Reading the interface between a minibinder and PCu(A)C

The target is the copper chaperone PCu(A)C from Oceanospirillaceae, or possibly one domain of it: MKKLIIAATLSVCALPAWAEVSVSEAYVRAVPANQINSAAFMTLTNKGESDLALISATSSAAKTVELHTHQHDNGVMRMRRIDEIQLPAGEAVTLQPGGLHVMLIGLTQPLNPDQNVDLTLKFSDNSEEVLNVPVKSVVGMMPNKTPHAQHHNTNQ

The starting design is a 90-residue minibinder: DLKKLEKTAKKIAKELKKILKTAKSKKELRKKYDKFQKKNYKALMALLKFRIEAEKKPPSKRSKKARKAKKAVDAVFDLVAYAFFILYND

Predicted starting complex, target first:
Amino acid sequence: MKKLIIAATLSVCALPAWAEVSVSEAYVRAVPANQINSAAFMTLTNKGESDLALISATSSAAKTVELHTHQHDNGVMRMRRIDEIQLPAGEAVTLQPGGLHVMLIGLTQPLNPDQNVDLTLKFSDNSEEVLNVPVKSVVGMMPNKTPHAQHHNTNQ
Amino acid sequence: DLKKLEKTAKKIAKELKKILKTAKSKKELRKKYDKFQKKNYKALMALLKFRIEAEKKPPSKRSKKARKAKKAVDAVFDLVAYAFFILYND
């Protein structure tokens, strides 16, 4: 241990201090008082060379946090808890309404716009990403379906 | 008591299923769901506490009664997640 003068290589012998996964465009859905659930959405980019997975998350805003997906089951959309979200090496995975998401369950505080919520993501390499995530209302997700110039895709 | 917990979970799930099936509009669904949450808040949080503790053990280490109760409780939270989806994501 007296060889700490190679401290730059000591990180090779220790667990990673930070995740190789970059998080962008994270937000938590604002919900009225008395709601027991909300969700977090984000883009996860695995900047590393090895496949990873998001395996768990925690927040002080919720008693528990789960990873969920939508599942189409005989014409019915269902949300289902999953054990992990795969993050292939060099790829971005988007967690969004109607798809993969992080579910906050047993909310311990109001979730109003202009607040932030802590969120800690744990990955399959035992790394973590600690986030301070803005709470957003459904602005821009709201009344018009497409902000693009492209009109209805019609078949529509 | 695991039997009582299972019965409570099944009752709550039945109530929420009825709300989801019979509401005639999104506005009515939100109103009924909000009332359901207020009515059942303490029970829902107790069920959640049980679920969190049960998740600390693999299924093979749970008694048969605990597995039945867990299944009933998981069904409640699946329905709660679904209600969130249709009220806040559409």

The binder lays its second and third helices across the target's strands and loops. Helix 2 meets the target's Asn34 to Ile36 loop, along with Lys63, Thr64, Glu66 and Ile105. Helix 3 and the tail after it reach the target's Arg29, Asn37 to Ala39, Met77, Met79, Pro97 and Met103.

Every structure here is predicted, and every binding outcome is computed from those structures rather than measured. All changes are to the binder, and each variant is built on and compared with the incumbent, the best design so far.

If Y33R, L48D, I52L and Y82E are made together, would you expect a stronger or weaker binder?

Result: Far weaker, by prediction, and in a different pose. The binder's Leu48 and Ile52 originally rest on the target's Lys63, with Ile105 and Thr64 alongside. Asp48 only grazes the target's His72, while Leu52 and Arg33 find no lasting partner. Glu82 forms a salt bridge with the target's Arg29, but in a poorer arrangement overall. No single change can be blamed.

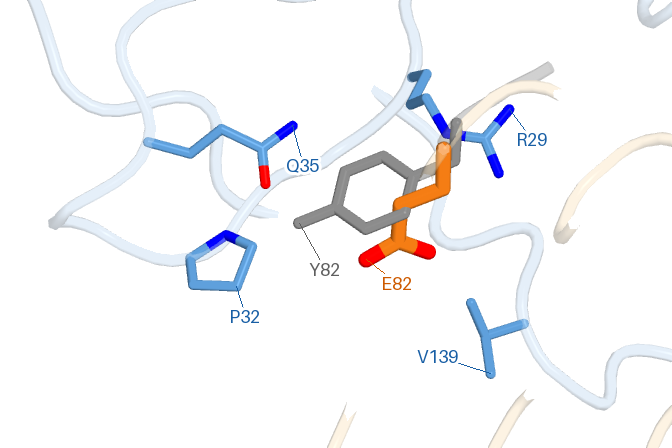
Y82E near the target's Arg29, Pro32 and Gln35, with the old binder laid onto the new pose (old side chain gray, new one orange, target residues blue). In every panel, a dashed line is a polar contact in that particular model; the text follows the consensus of the predictions, so the two can differ.

With Y33F, Q37E, L48R and A81G, does the binder become less sticky toward the target?

Result: Yes, far less sticky in the prediction, which finds no reliable placement. In the incumbent, the binder's Gln37 hydrogen-bonds to the target's Gln35 and the backbone of Ile36. Glutamate cannot donate such bonds, Arg48 would bring positive charge near the target's Lys63, and glycine tends to loosen a helix. Any of these may contribute.

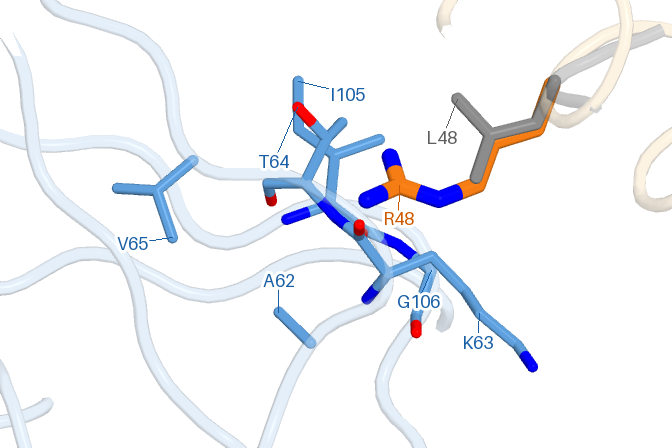
L48R near the target's Lys63, Thr64 and Ile105, with the variant laid onto the earlier design's pose.

Does the variant with Q37R, R51E, F77S and F84L bind less or more avidly than the incumbent?

Result: Far less avidly, as modelled, again without a trustworthy pose. The binder's Arg51 normally pairs with the target's Glu66, which a glutamate would be expected to repel. The variant also gives up Gln37 and the rings of Phe77 and Phe84, which lie on the target's Ile105 and around its Ser38, respectively. These effects cannot be separated here.

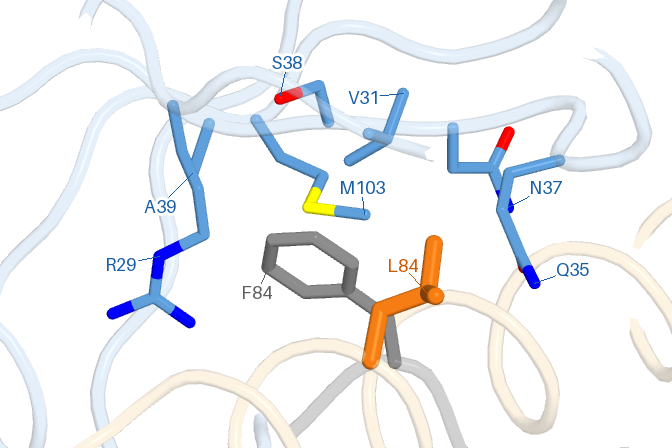
F84L beside the target's Arg29, Asn37, Ser38, Ala39 and Met103.

Would V80L with D90Q make a stronger or weaker binder?

Result: Stronger, by prediction, and both changes enter the incumbent. Binder position 90 has no stable contact before or after, and Leu80 only brushes the target's Ile36 and Asn37, where valine sat against Ile36. Elsewhere, the binder's Leu44 gains contact with the target's Ile36, and Tyr88 with its Val31. A small resettling may help, but the changed residues' own contacts do not explain the gain.

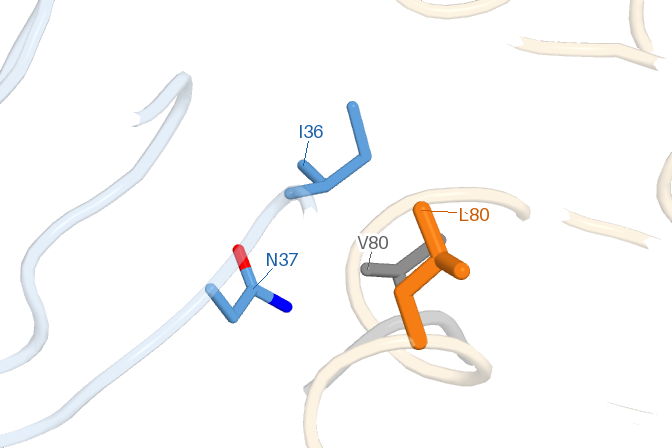
V80L beside the target's Ile36 and Asn37.

Does F84M leave the binder less sticky?

Result: Yes, it is predicted to be less sticky. The binder's Phe84 covers the target's Arg29, Asn37, Ser38, Ala39 and Met103. Methionine keeps part of that patch but misses Arg29 and Ala39. The binder's Tyr88 also trades the target's Val31 for Arg29. A flexible chain seems to fill this space less well than a flat ring.

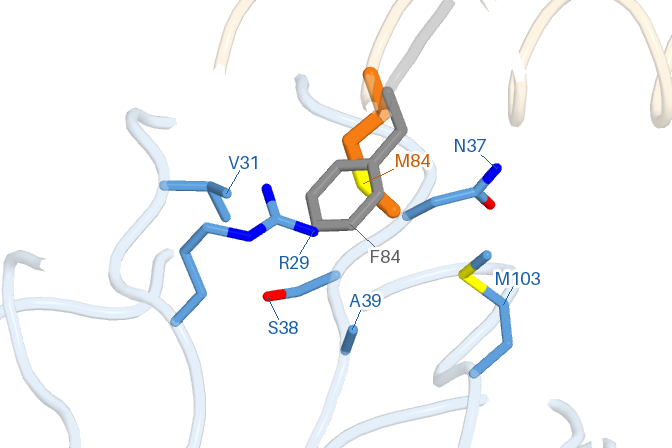
F84M among the target's Arg29, Asn37, Ser38, Ala39 and Met103.

Does the A81F variant bind less or more avidly than the incumbent?

Result: About equally avidly in the model, so the change is set aside. The binder's Ala81 touches the target's Met79, and phenylalanine extends to Asn37, His68, Met103 and Ile105 as well. There is evidently room for a ring, but the added contact brings no clear benefit.

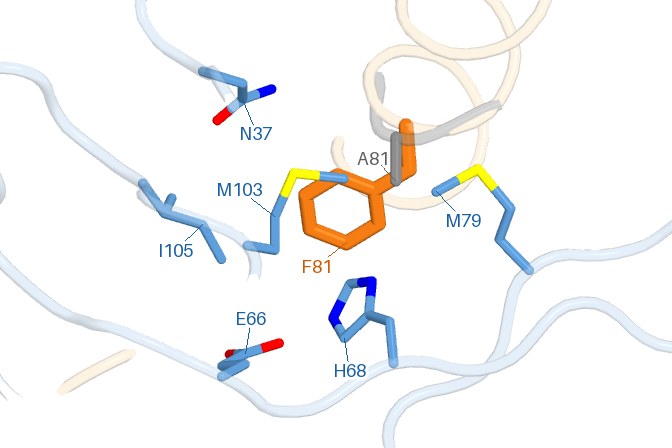
A81F among the target's Asn37, His68, Met79, Met103 and Ile105.

If L48R, I52L, F77W and Y88F are combined, is the binder stronger or weaker?

Result: Far weaker, as computed, with no dependable pose. The binder's Leu48 and Phe77 both lean on the target's Ile105, so a charge and a bulkier ring may disturb that patch. Tyr88 bonds to the target's Arg29 through its backbone, which phenylalanine could also do. Every variant so far with a charge at position 48 fares badly, though always alongside other changes.

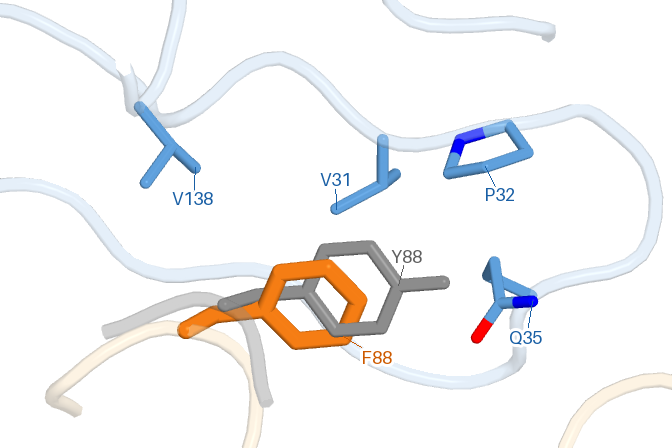
Y88F near the target's Val31, Pro32, Gln35 and Val138, with the variant laid onto the earlier design's pose.

With F84I, does the binder lose stickiness?

Result: Yes, and the predicted loss is large. Isoleucine only skims the target's Arg29 and Asn37, leaving the rest of the phenylalanine's patch uncovered. The binder's Tyr88 also loses its backbone hydrogen bond to that arginine. A short, branched side chain apparently reaches even less of this surface than methionine does, so greasiness alone seems insufficient.

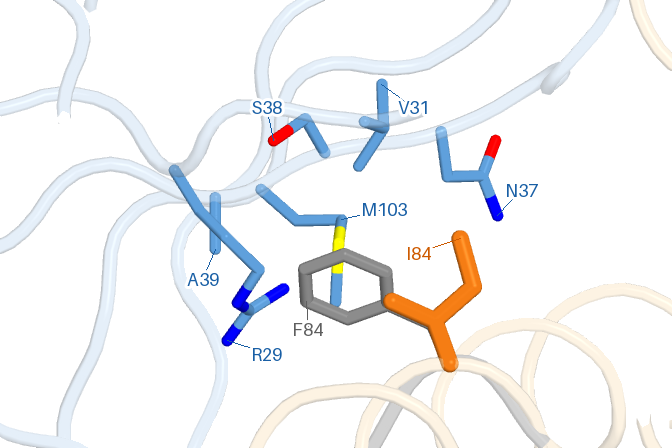
F84I among the target's Arg29, Asn37, Ser38, Ala39 and Met103.

Is the R51V variant a less or more avid binder than the incumbent?

Result: Far less avid, by prediction. The binder's Arg51 forms a salt bridge with the target's Glu66, whereas valine holds on to nothing. The bridge from the binder's Glu55 to the target's Arg81 goes too. As this change stands alone, it is good evidence that the long, positive side chain anchors this end of helix 2.

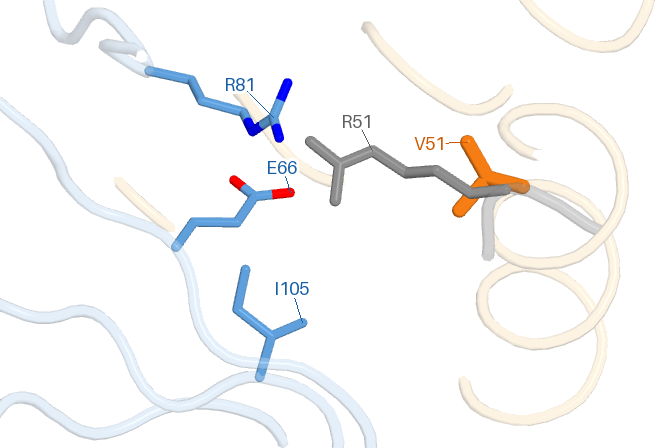
R51V near the target's Glu66, Arg81 and Ile105.

Would you call the F77Q variant stronger or weaker?

Result: Neither; predicted binding is comparable, and the incumbent stays. Like the binder's Phe77, glutamine lies against the target's Ile105, and it adds a hydrogen bond to the target's Asn37. That bond may offset the lost nonpolar surface, so a ring appears optional here.

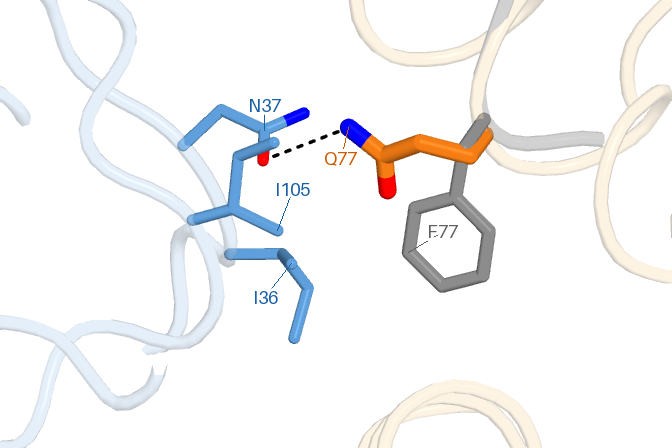
F77Q beside the target's Ile36, Asn37 and Ile105.

Does N89W make the binder less sticky?

Result: No, it is about equally sticky in the model and is not kept. The binder's Asn89 touches the target's Phe41 and Pro97. Tryptophan retains both and spreads onto Tyr27, Arg29 and Val138, but the binder's Phe85 slips off the target's Met77. The gains and the loss may cancel.

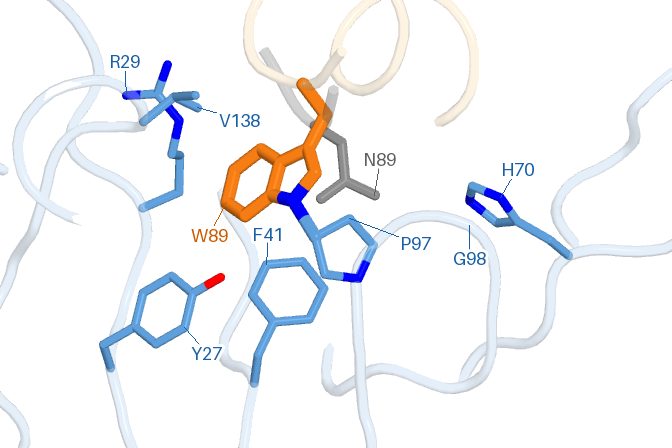
N89W among the target's Tyr27, Arg29, Phe41, Pro97 and Val138.

Does the N89M variant bind less or more avidly than the incumbent?

Result: More avidly, as predicted, and it becomes the incumbent. Methionine keeps the target's Phe41 and Pro97 and reaches His101, although the binder's Phe84 loses contact with the target's Arg29, and Tyr88 with its Pro32. A slender nonpolar chain seems to suit this spot better than a polar amide or a bulky tryptophan.

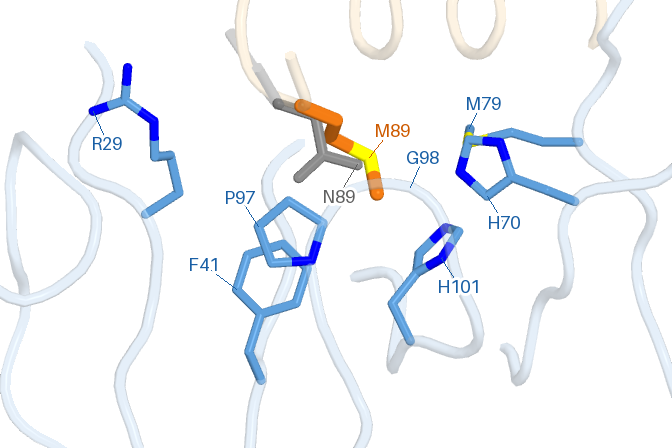
N89M among the target's Phe41, His70, Met79, Pro97 and His101.

If D34T, K38H, M45L and I52T are made, is the result stronger or weaker?

Result: Weaker, by prediction. The binder's Thr34 preserves a hydrogen bond to the target's Gln35, but the other changes thin the interface. His38 hardly meets the target's Asn34, and Thr52 hardly meets its Thr64. Met45 spans the target's Ile36, Lys63 and Gly106, while leucine keeps only Lys63. Shorter reach along helix 2 is a plausible shared cause.

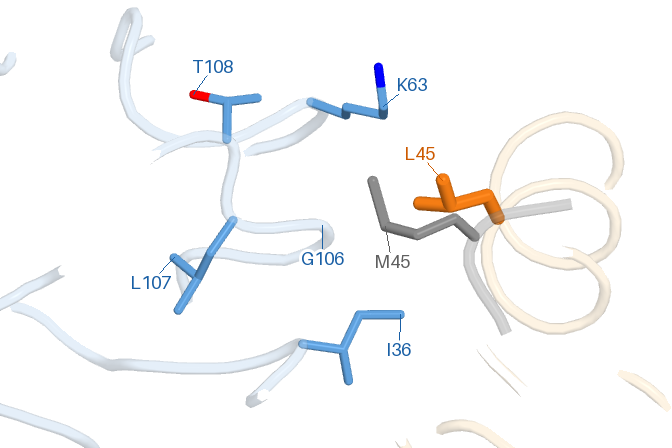
M45L near the target's Ile36, Lys63 and Gly106.

With L44M, I52D, L80V and A81F, does the binder become less sticky?

Result: No, it is predicted to be stickier, and all these changes are carried forward. The binder's Met44 stays on the target's Ile36, which the restored Val80 only grazes. Asp52 gives up isoleucine's contact with the target's Lys63 but hydrogen-bonds to Thr64, despite the like charge of Glu66 nearby. Phe81 again fills the space around the target's His68, Met79 and Met103. Since A81F alone made little difference earlier, the credit belongs to the combination.

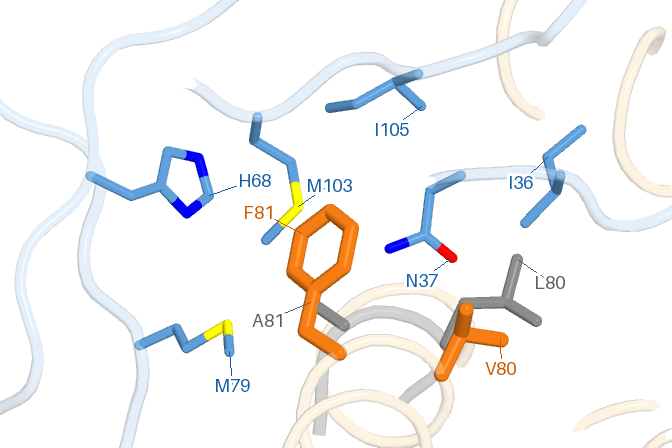
A81F and L80V beside the target's Ile36, Asn37, His68, Met79, Met103 and Ile105.

Does the variant with E55D and F85Y bind less or more avidly than the incumbent?

Result: About equally avidly, as computed, so neither change is kept. Binder position 55 makes only glancing contact with the target's Arg81 either way. Tyr85 rests on the target's His70, Met77 and Met79 just as phenylalanine does, and its hydroxyl adds no evident bond.

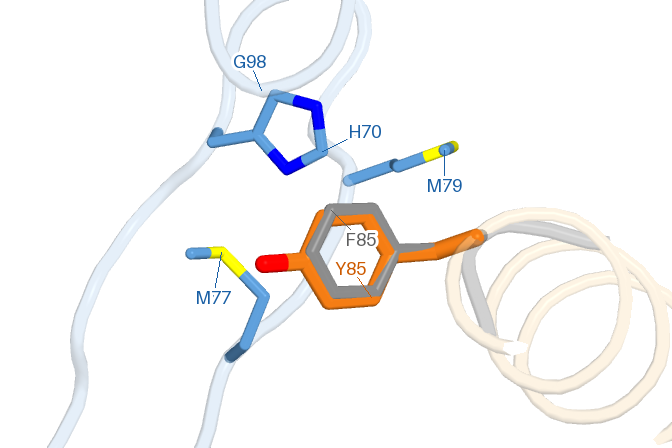
F85Y beside the target's His70, Met77 and Met79.

The best design overall carries L44M, I52D, A81F, N89M and D90Q, with position 80 back at valine. It is predicted to bind far better than the start, with a confidently modelled interface.

Its sequence is: DLKKLEKTAKKIAKELKKILKTAKSKKELRKKYDKFQKKNYKAMMALLKFRDEAEKKPPSKRSKKARKAKKAVDAVFDLVFYAFFILYMQ

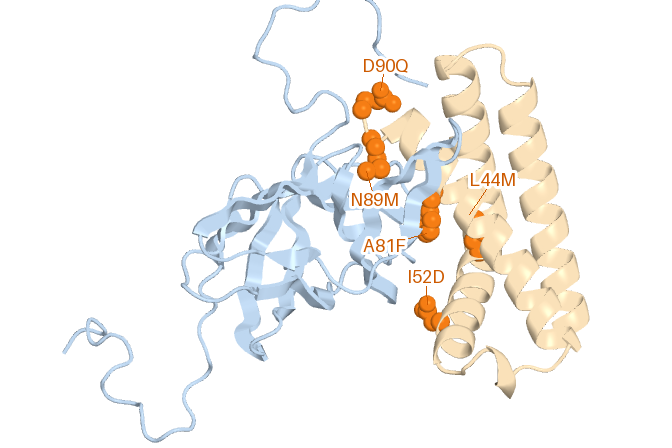
The whole final complex, with the target pale blue, the binder pale orange and side chains that differ from the start as orange spheres.

The predictions most clearly favor three binder residues: Phe84 as a flat ring over the target's Arg29, Ser38 and Ala39; Arg51 as a long positive partner for its Glu66; and Met89 as a flexible nonpolar chain against its Phe41, Pro97 and His101.

With less direct support, they favor Gln37 bonding to the backbone of the target's Ile36, nonpolar side chains at binder positions 44, 45 and 48 over its Ile36 and Ile105, and aromatic rings at 85 and 88. The binder's Asp52 and Phe81 are favored as part of a combination, while position 77 accepts glutamine. The predictions argue against swapping Phe84 for an aliphatic residue, removing Arg51 and, more tentatively, placing a charge at 48. Extra bulk at 81 or 89 adds contacts but does not by itself improve predicted binding.